Interviewer: The target is a RidA family protein from Alphaproteobacteria: MPDDERVKALFTEWGFSDAVVTGDTVYLSGVVAALRPGETDLKLAYTRAMDRLGIILGRAGVTWDDVVEMTTYHTDIPGQMPTFKEVKHLYVKAPFPAWTAIGITRLVPDNGITEIKLVAKLPKKKDGSGTP

The starting nanobody, numbered sequentially, is: QVQLVESGGGLVQAGGSLRLSCAASGYTLDYDDVGWFRQAPGKEREGVAAMIERFDMTLYADSVKGRFTISRDKGKNTVYLQMDSLKPEDTATYYCAAGFRLYNRKLYGHWGQGTQVTVSS

Predicted structure:
């Protein structure tokens, strides 16, 4: 119902937007793929993260096809990249976005394996007519 | 139309347990941030527990940490609050909420109507 000061304080502490739309560009906060307790299958963690990204994209008015840049931050590239590429293939299709992948020491949650950061462009408005 | 409906409230003696449920319809909770909030009479509404999906992480108010557990069942489009070792000070109306933030465009936080929890001494 009403937004009071206490409600805002809990969420404001972490201070982020899931997406920022400015002009024709959509900047998504990175989403962390993380293993759940007892979970060893990296595909599960990646699928959850990619599905969440898809929902955020859709709510921002774009799709995976509108993604122009992807940056991925991995805690163990040799151990994780083969599975990440397999799952990524299910969501990211040609023509491919620009992609940077780097190794890092750790992510915010201890159980995080990869953080995935996207930038997308809103589809051009239809003017249906002469482009000069 | 989006609805969040809380259930599982009631009267319980101090030291007891309750499990609150929040079922969504017209809206898929699977990947949204979700939270439980409470408001006692004459007090401000306060956050109790939240799942922050971006980090796959849960947050708890200090007053309930170790006693309350938020969880979700994606197959049932439902969020739970397991409340153990209940104290009279936990007496309040409990609300669930779900949502997601865009910087330049408001998206509603969706809120339930609340369920009463009363903890007697």
């Amino acid at each position: 119902m009403p937004d009071d000061e206490r409600v805002k304080a809990l969420f404001t502490e972490w201070g982020f937007s899931d997406a920022v739309v400015t002009g024709d560009t959509v900047y998504l906060s990175g989403v962390v793929a993380a293993l759940r307790p007892g979970e060893t299958d990296l595909k599960l963690a990646y699928t959850r993260a990619m599905d969440r990204l898809g929902i955020i994209l859709g709510r921002a008015g774009v799709t995976w096809d509108d993604v122009v840049e992807m940056t991925t931050y991995h805690t163990d590239i040799p151990g994780q990249m083969p599975t990440f590429k397999e799952v990524k293939h299910l969501y990211v299709k040609a023509p491919f976005p620009a992609w940077t992948a780097i190794g890092i020491t750790r992510l915010v949650p201890d159980n995080g394996i990869t953080e995935i950061k996207l930038v997308a462009k809103l589809p051009k408005k239809k003017d249906g007519s002469g482009t000069p | 139309q989006v609805q969040l409906v809380e259930s599982g409230g009631g009267l319980v003696q101090a030291g007891g347990s309750l499990r609150l449920s929040c079922a969504a319809s017209g809206y898929t909770l699977d990947y949204d941030d979700v939270g439980w909030f409470r408001q006692a009479p004459g007090k401000e509404r306060e956050g109790v527990a939240a799942m922050i999906e971006r980090f796959d992480m849960t947050l708890y108010a200090d007053s309930v940490k170790g006693r309350f557990t938020i969880s979700r069942d994606k197959g049932k489009n439902t969020v739970y609050l397991q409340m153990d070792s209940l104290k009279p000070e936990d007496t309040a109306t409990y609300y669930c909420a779900a949502g997601f933030r865009l910087y330049n465009r408001k998206l509603y936080g969706h809120w339930g109507q609340g369920t009463q929890v009363t903890v007697s001494s």

All structures and binding outcomes here are computed, not measured.

The first mutant has D to I at position 32, I to T at 52, F to L at 100 and L to Y at 102. What happens?

Designer: On the target, the original residues respectively form a salt bridge with R59, touch F11, lie against D18, I56 and R59, and touch A19. Predicted affinity decreases sharply. No reliable pose emerges, though losing a charge pair and an aromatic ring together may contribute.

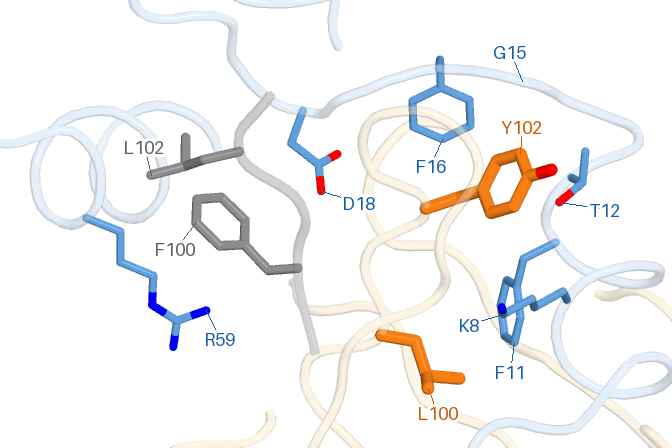
Mutations at 100 and 102, overlaid on the starting pose near target F11, D18 and R59, with old side chains gray, new ones orange and target residues blue. Dashes in these pictures mark polar contacts in a single prediction; the text goes by what most predictions agree on, which may be fewer bonds.

Interviewer: What about Y to S at position 31 and R to Y at 101?

Designer: The tyrosine contacts target D51, R52 and I55, while the arginine pairs backbones with D18 and A19. Predicted affinity decreases. The pose is too uncertain to show why.

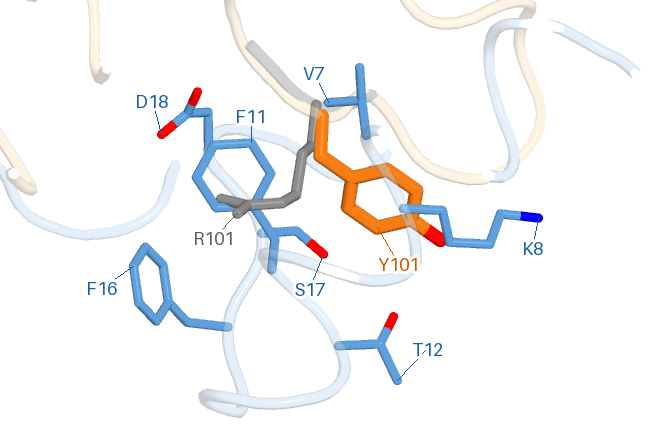
R to Y at 101, near target S17 and D18.

Interviewer: And Y to D at position 27 with R to T at 54?

Designer: Binder Y27 rests against target R59. Binder R54 reaches target F16, S29, G30 and V32 and forms a salt bridge with E115. There is a large decrease in predicted affinity, without a dependable pose. Threonine, short and neutral, presumably cannot replace that arginine.

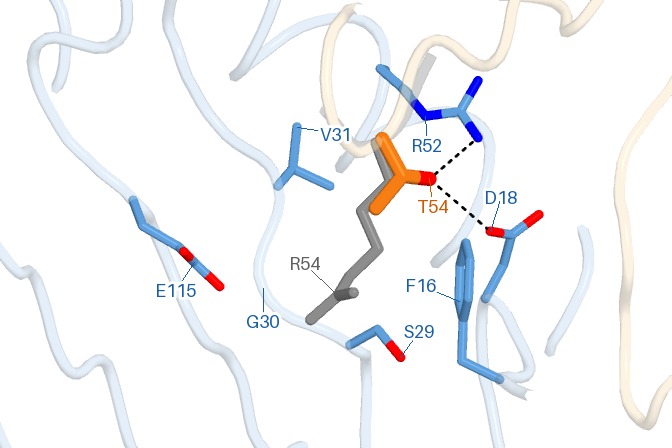
R to T at 54, near target F16, G30 and E115.

Interviewer: Next come Y to G at position 31, G to V at 99, L to I at 102 and Y to R at 103.

Designer: Binder Y31 lies on target D51, R52 and I55, G99 has no steady partner, and L102 and Y103 meet target A19 and V20. Predicted affinity increases, making this the incumbent. In a shifted pose, valine meets target F11, isoleucine adds R59 and A60, and arginine extends the backbone pairing to V21. Glycine keeps a backbone bond to R52. Better nonpolar contact and longer pairing may share the credit.

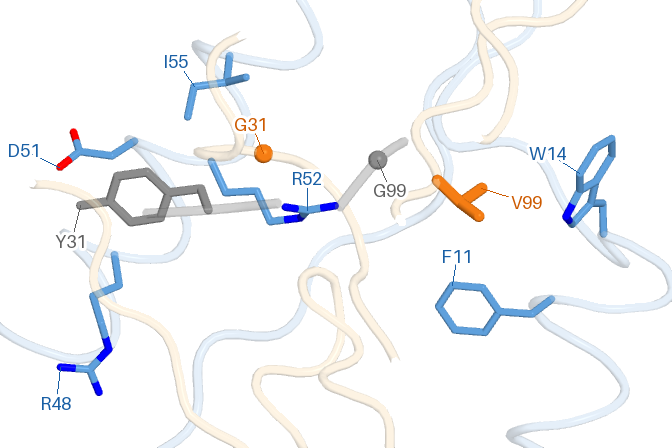
Y to G at 31 and G to V at 99, near target F11 and R52.

Interviewer: Then V to G at position 99, F to Y at 100, R to S at 101 and I to V at 102?

Designer: These CDR3 residues cover target F11, the stretch from F16 to A19, I56, R59 and A60. Predicted affinity decreases steeply. The pose moves, glycine loses F11, tyrosine keeps only R59 and valine only A19. Serine still pairs backbones, so lost side-chain contact is the likelier cause.

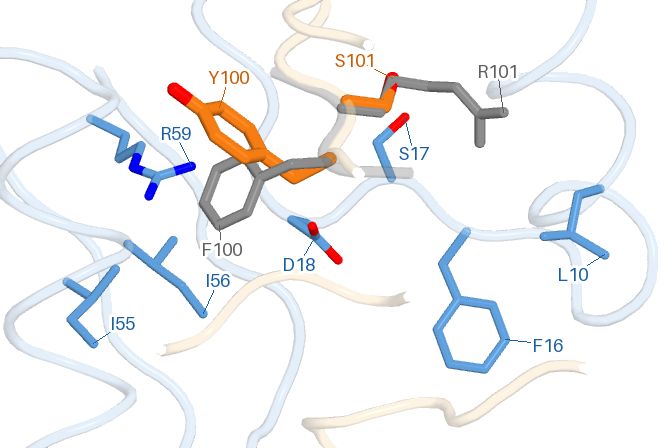
Mutations at 100 and 101, near target D18, I56 and R59.

Interviewer: How about D to Y at position 30, V to L at 99, F to Y at 100 and R to G at 103?

Designer: The old residues touch, in order, target I55, F11, the D18/I56/R59 patch and A19 through V21. Again predicted affinity decreases greatly. Positions 30 and 99 keep their partners, but Y100 only grazes its patch and glycine loses target V20 and V21. The added hydroxyl may fit poorly, and glycine may loosen the strand.

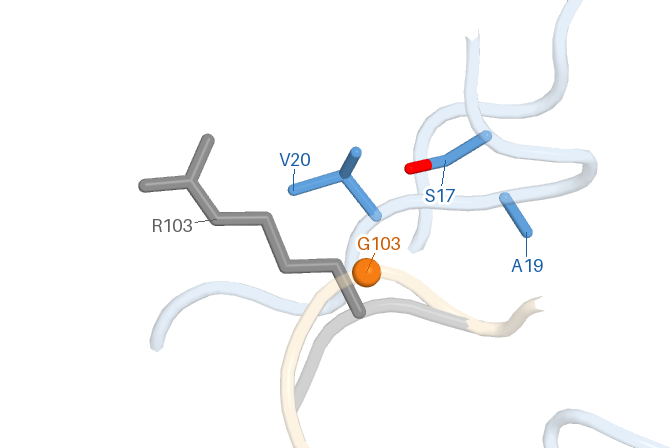
R to G at 103, near target A19 and V20.

Interviewer: Suppose we take V to D at position 99 and R to K at 103.

Designer: The valine touches target F11, and the arginine runs along A19 through V21. The decrease in predicted affinity is large. No trustworthy pose results, but a carboxylate beside F11's nonpolar ring is the likelier problem.

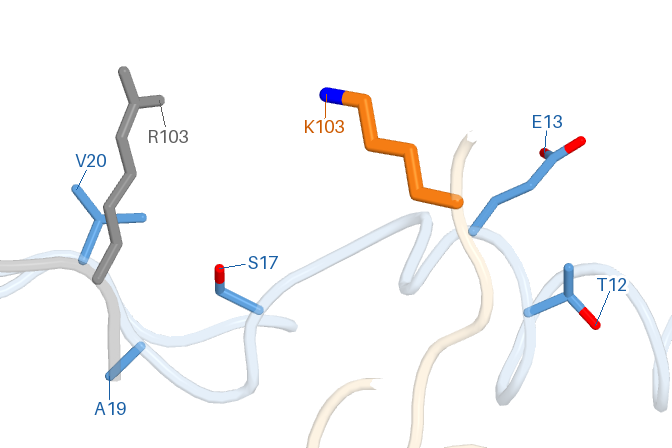
R to K at 103, overlaid on the incumbent's pose near target A19 and V20.

Interviewer: What of R to Y at position 101, I to W at 102, L to N at 107 and G to V at 109?

Designer: The first two hold target F16 through A19, R59 and A60. The leucine has no steady contact, and the glycine brushes target W14. Predicted affinity decreases. Valine gains target V7 as the pose shifts, but tyrosine loses the backbone pairing and tryptophan finds no stable partner. Together the bulky rings may displace the strand.

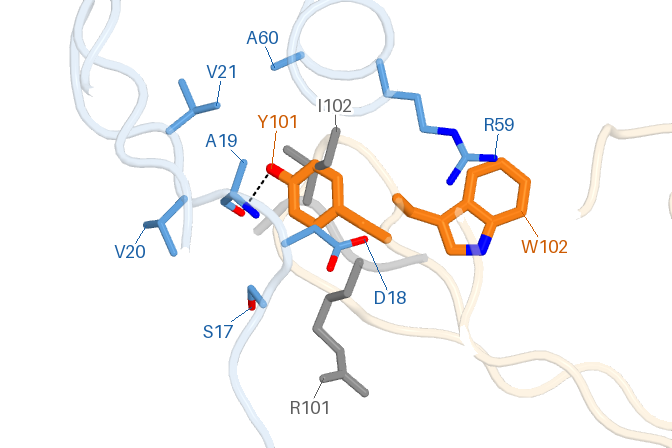
Mutations at 101 and 102, near target S17, A19 and R59.

Interviewer: And T to N at position 28 with L to Q at 59?

Designer: The threonine's backbone bonds to target R59, and the leucine touches D3, R6 and V7. Here predicted affinity increases, and both mutations carry forward. Asparagine keeps the backbone bond. With the pose shifted, glutamine hydrogen-bonds to target E13 and W14, which leucine's side chain cannot do. That plausibly helps, though neither mutation is isolated.

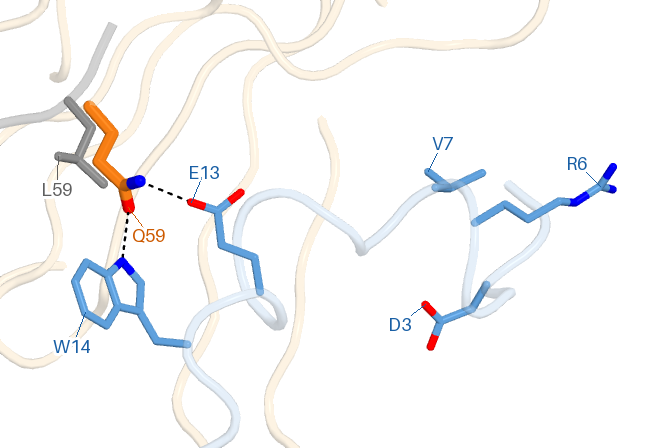
L to Q at 59, near target V7, E13 and W14.

Interviewer: Now D to T at position 33 and R to P at 101?

Designer: The aspartate touches target F11, close to the like-charged D18, and the arginine bonds to F16, D18 and A19. Predicted affinity decreases markedly. Threonine keeps F11, but proline loses the bonds to F16 and A19. Lacking a backbone NH, it probably interrupts the pairing.

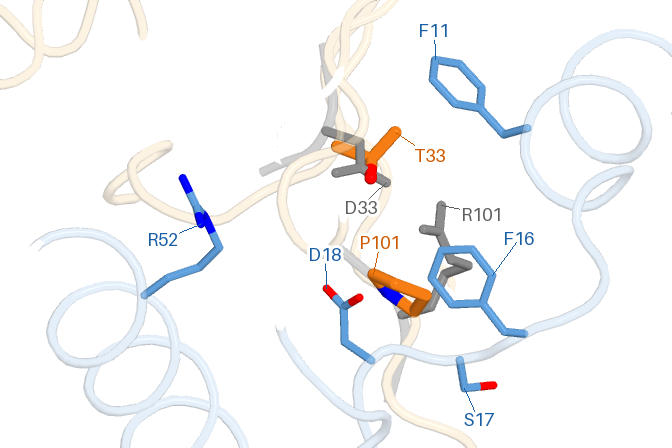
Mutations at 33 and 101, near target F11 and D18.

Interviewer: Consider R to T at position 101, K to G at 106, L to N at 107 and Y to S at 108.

Designer: Besides the arginine's bonds, only the leucine has a steady contact, with target K8. Predicted affinity increases, so this becomes the incumbent. Threonine keeps the backbone pairing and touches target S17, while the other three make little or no contact. Binder D56 gains a salt bridge with target R48. Threonine's preference for strands may help, but the credit cannot be divided.

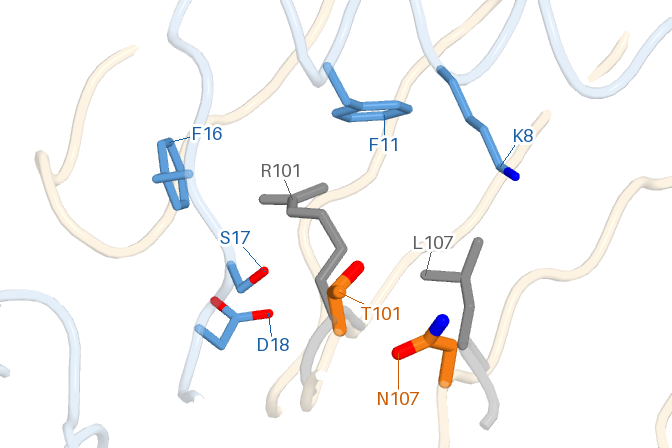
Mutations at 101 and 107, near target K8, S17 and D18.

Interviewer: What follows from D to N at position 33, G to V at 35, F to M at 55 and V to A at 99?

Designer: Binder F55 lies among target W14, V32, V108 and P109, and the others touch or skim F11. The result is a decrease in predicted affinity. Contact with F11 persists at those positions, but methionine loses V32 and P109, suggesting that a broad ring fills this site better.

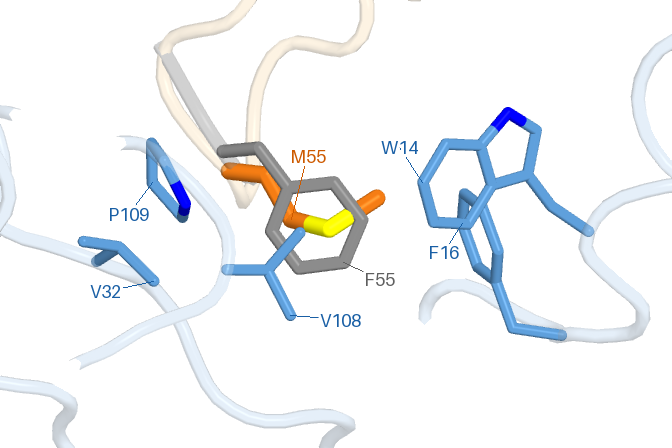
F to M at 55, near target W14, V32, V108 and P109.

Interviewer: And V to I at position 34, F to Q at 55, D to Q at 56 and S to T at 108?

Designer: The valine and serine only skim the target. The phenylalanine fills that nonpolar site, and the aspartate pairs with target R36 and R48. Predicted affinity decreases heavily. The glutamines find other partners, including target F16 and V32, but these probably cannot repay the lost ring contacts and salt bridges.

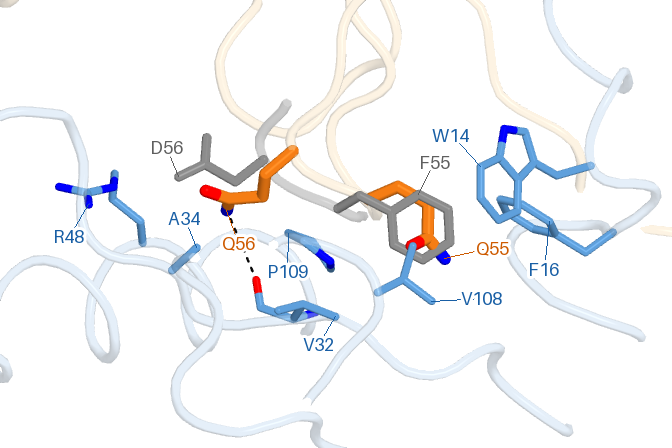
Mutations at 55 and 56, near target W14, V32 and R48.

Interviewer: Take F to R at position 100, T to F at 101, I to L at 102 and R to I at 103.

Designer: This stretch follows target S17 through V21 and touches I56, R59 and A60. A steep decrease in predicted affinity follows. Backbone pairing survives, and F101 even adds contacts. However, R100 loses target D18 and I56 and puts positive charge beside R59, a likely penalty.

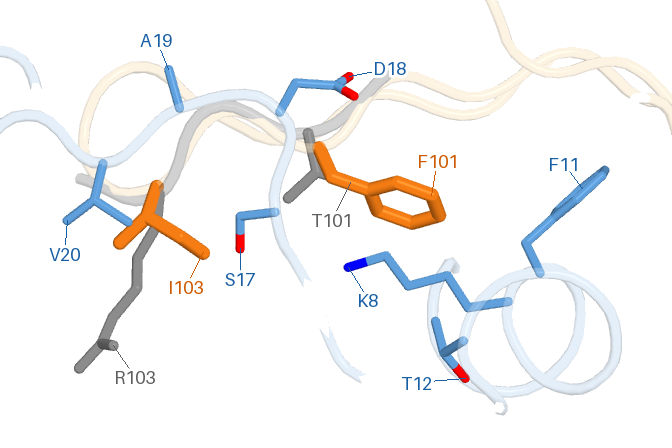
Mutations at 101 and 103, near target F11, S17 and V20.

Interviewer: What about R to Q at position 103 and N to W at 104?

Designer: The arginine follows target A19 through V21, and the asparagine hydrogen-bonds to V21's backbone. Predicted affinity decreases. Glutamine preserves the arginine's contacts, whereas tryptophan touches V21 without that bond, which may explain the loss.

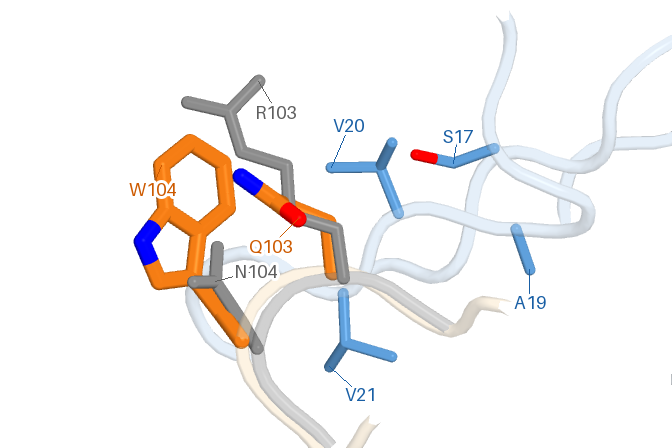
Mutations at 103 and 104, near target V20 and V21.

Interviewer: Then G to F at position 31, D to V at 56, Q to W at 59 and I to W at 102?

Designer: In order, they engage target R52, R36 and R48, E13 and W14, and the A19/R59/A60 patch. Predicted affinity decreases substantially. The rings find contacts and new salt bridges form elsewhere, but positions 56 and 59 lose their polar bonds, and binder D32 leaves target R59. The added bulk probably disturbs the fit.

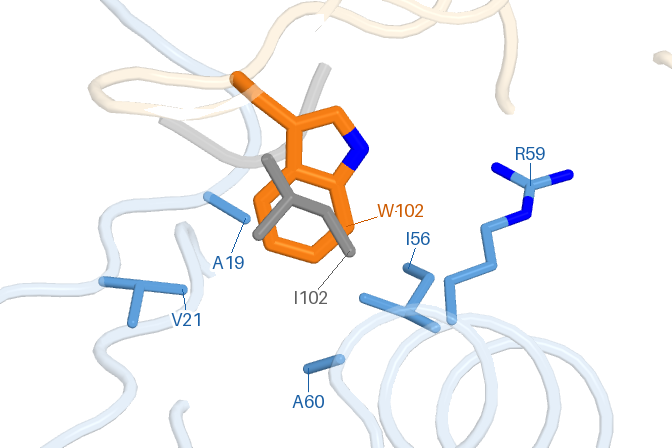
I to W at 102, near target A19, V21 and A60.

Interviewer: And Y to S at position 27 with I to P at 102?

Designer: The tyrosine hydrogen-bonds to target R59, and the isoleucine touches A19, R59 and A60. Predicted affinity decreases sharply. The pose shifts, serine loses contact and proline only brushes A19. Both release R59, and proline may also distort the strand.

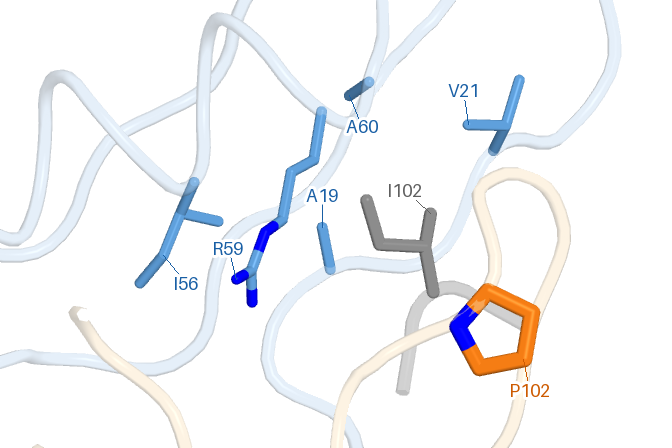
I to P at 102, near target A19, R59 and A60.

Interviewer: Which design comes out best?

Designer: The incumbent carrying T101, with predicted affinity far above the start and a confidently modelled interface: QVQLVESGGGLVQAGGSLRLSCAASGYNLDGDDVGWFRQAPGKEREGVAAMIERFDMTQYADSVKGRFTISRDKGKNTVYLQMDSLKPEDTATYYCAAVFTIRNRGNSGHWGQGTQVTVSS

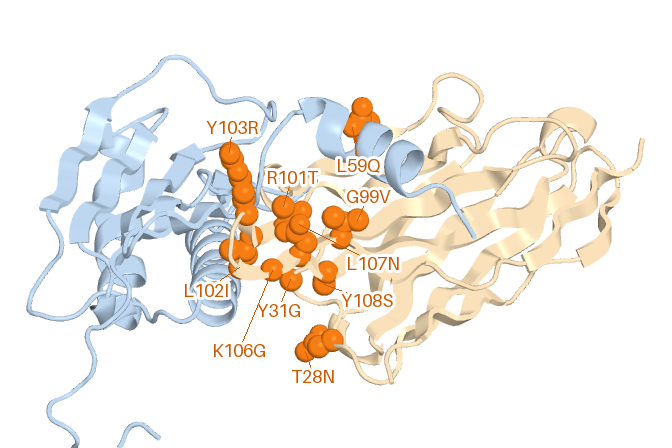
The final complex, with the target pale blue, the binder pale orange and mutated side chains as orange spheres.

Interviewer: What does this target want from a binder?

Designer: The predictions favor a CDR3 strand that pairs backbones with target D18, A19 and V21, using T101 and R103, with N104 adding a side-chain bond. Beside it, they favor nonpolar V99 against target F11, and F100 and I102 near target I56 and A60. Binder Y27 and D32 hold target R59.

In CDR2, they favor the long, positive R54 reaching target E115, aromatic F55 beside target W14 and P109, acidic D56 facing target R36 and R48, and polar Q59 bonding to target E13 and W14.

They disfavor proline in the strand, charge at 99, tyrosine or arginine at 100, tryptophan at 102 or 104, and loss of the ring at 55. Since every mutant combines mutations, these preferences for single positions remain inferences.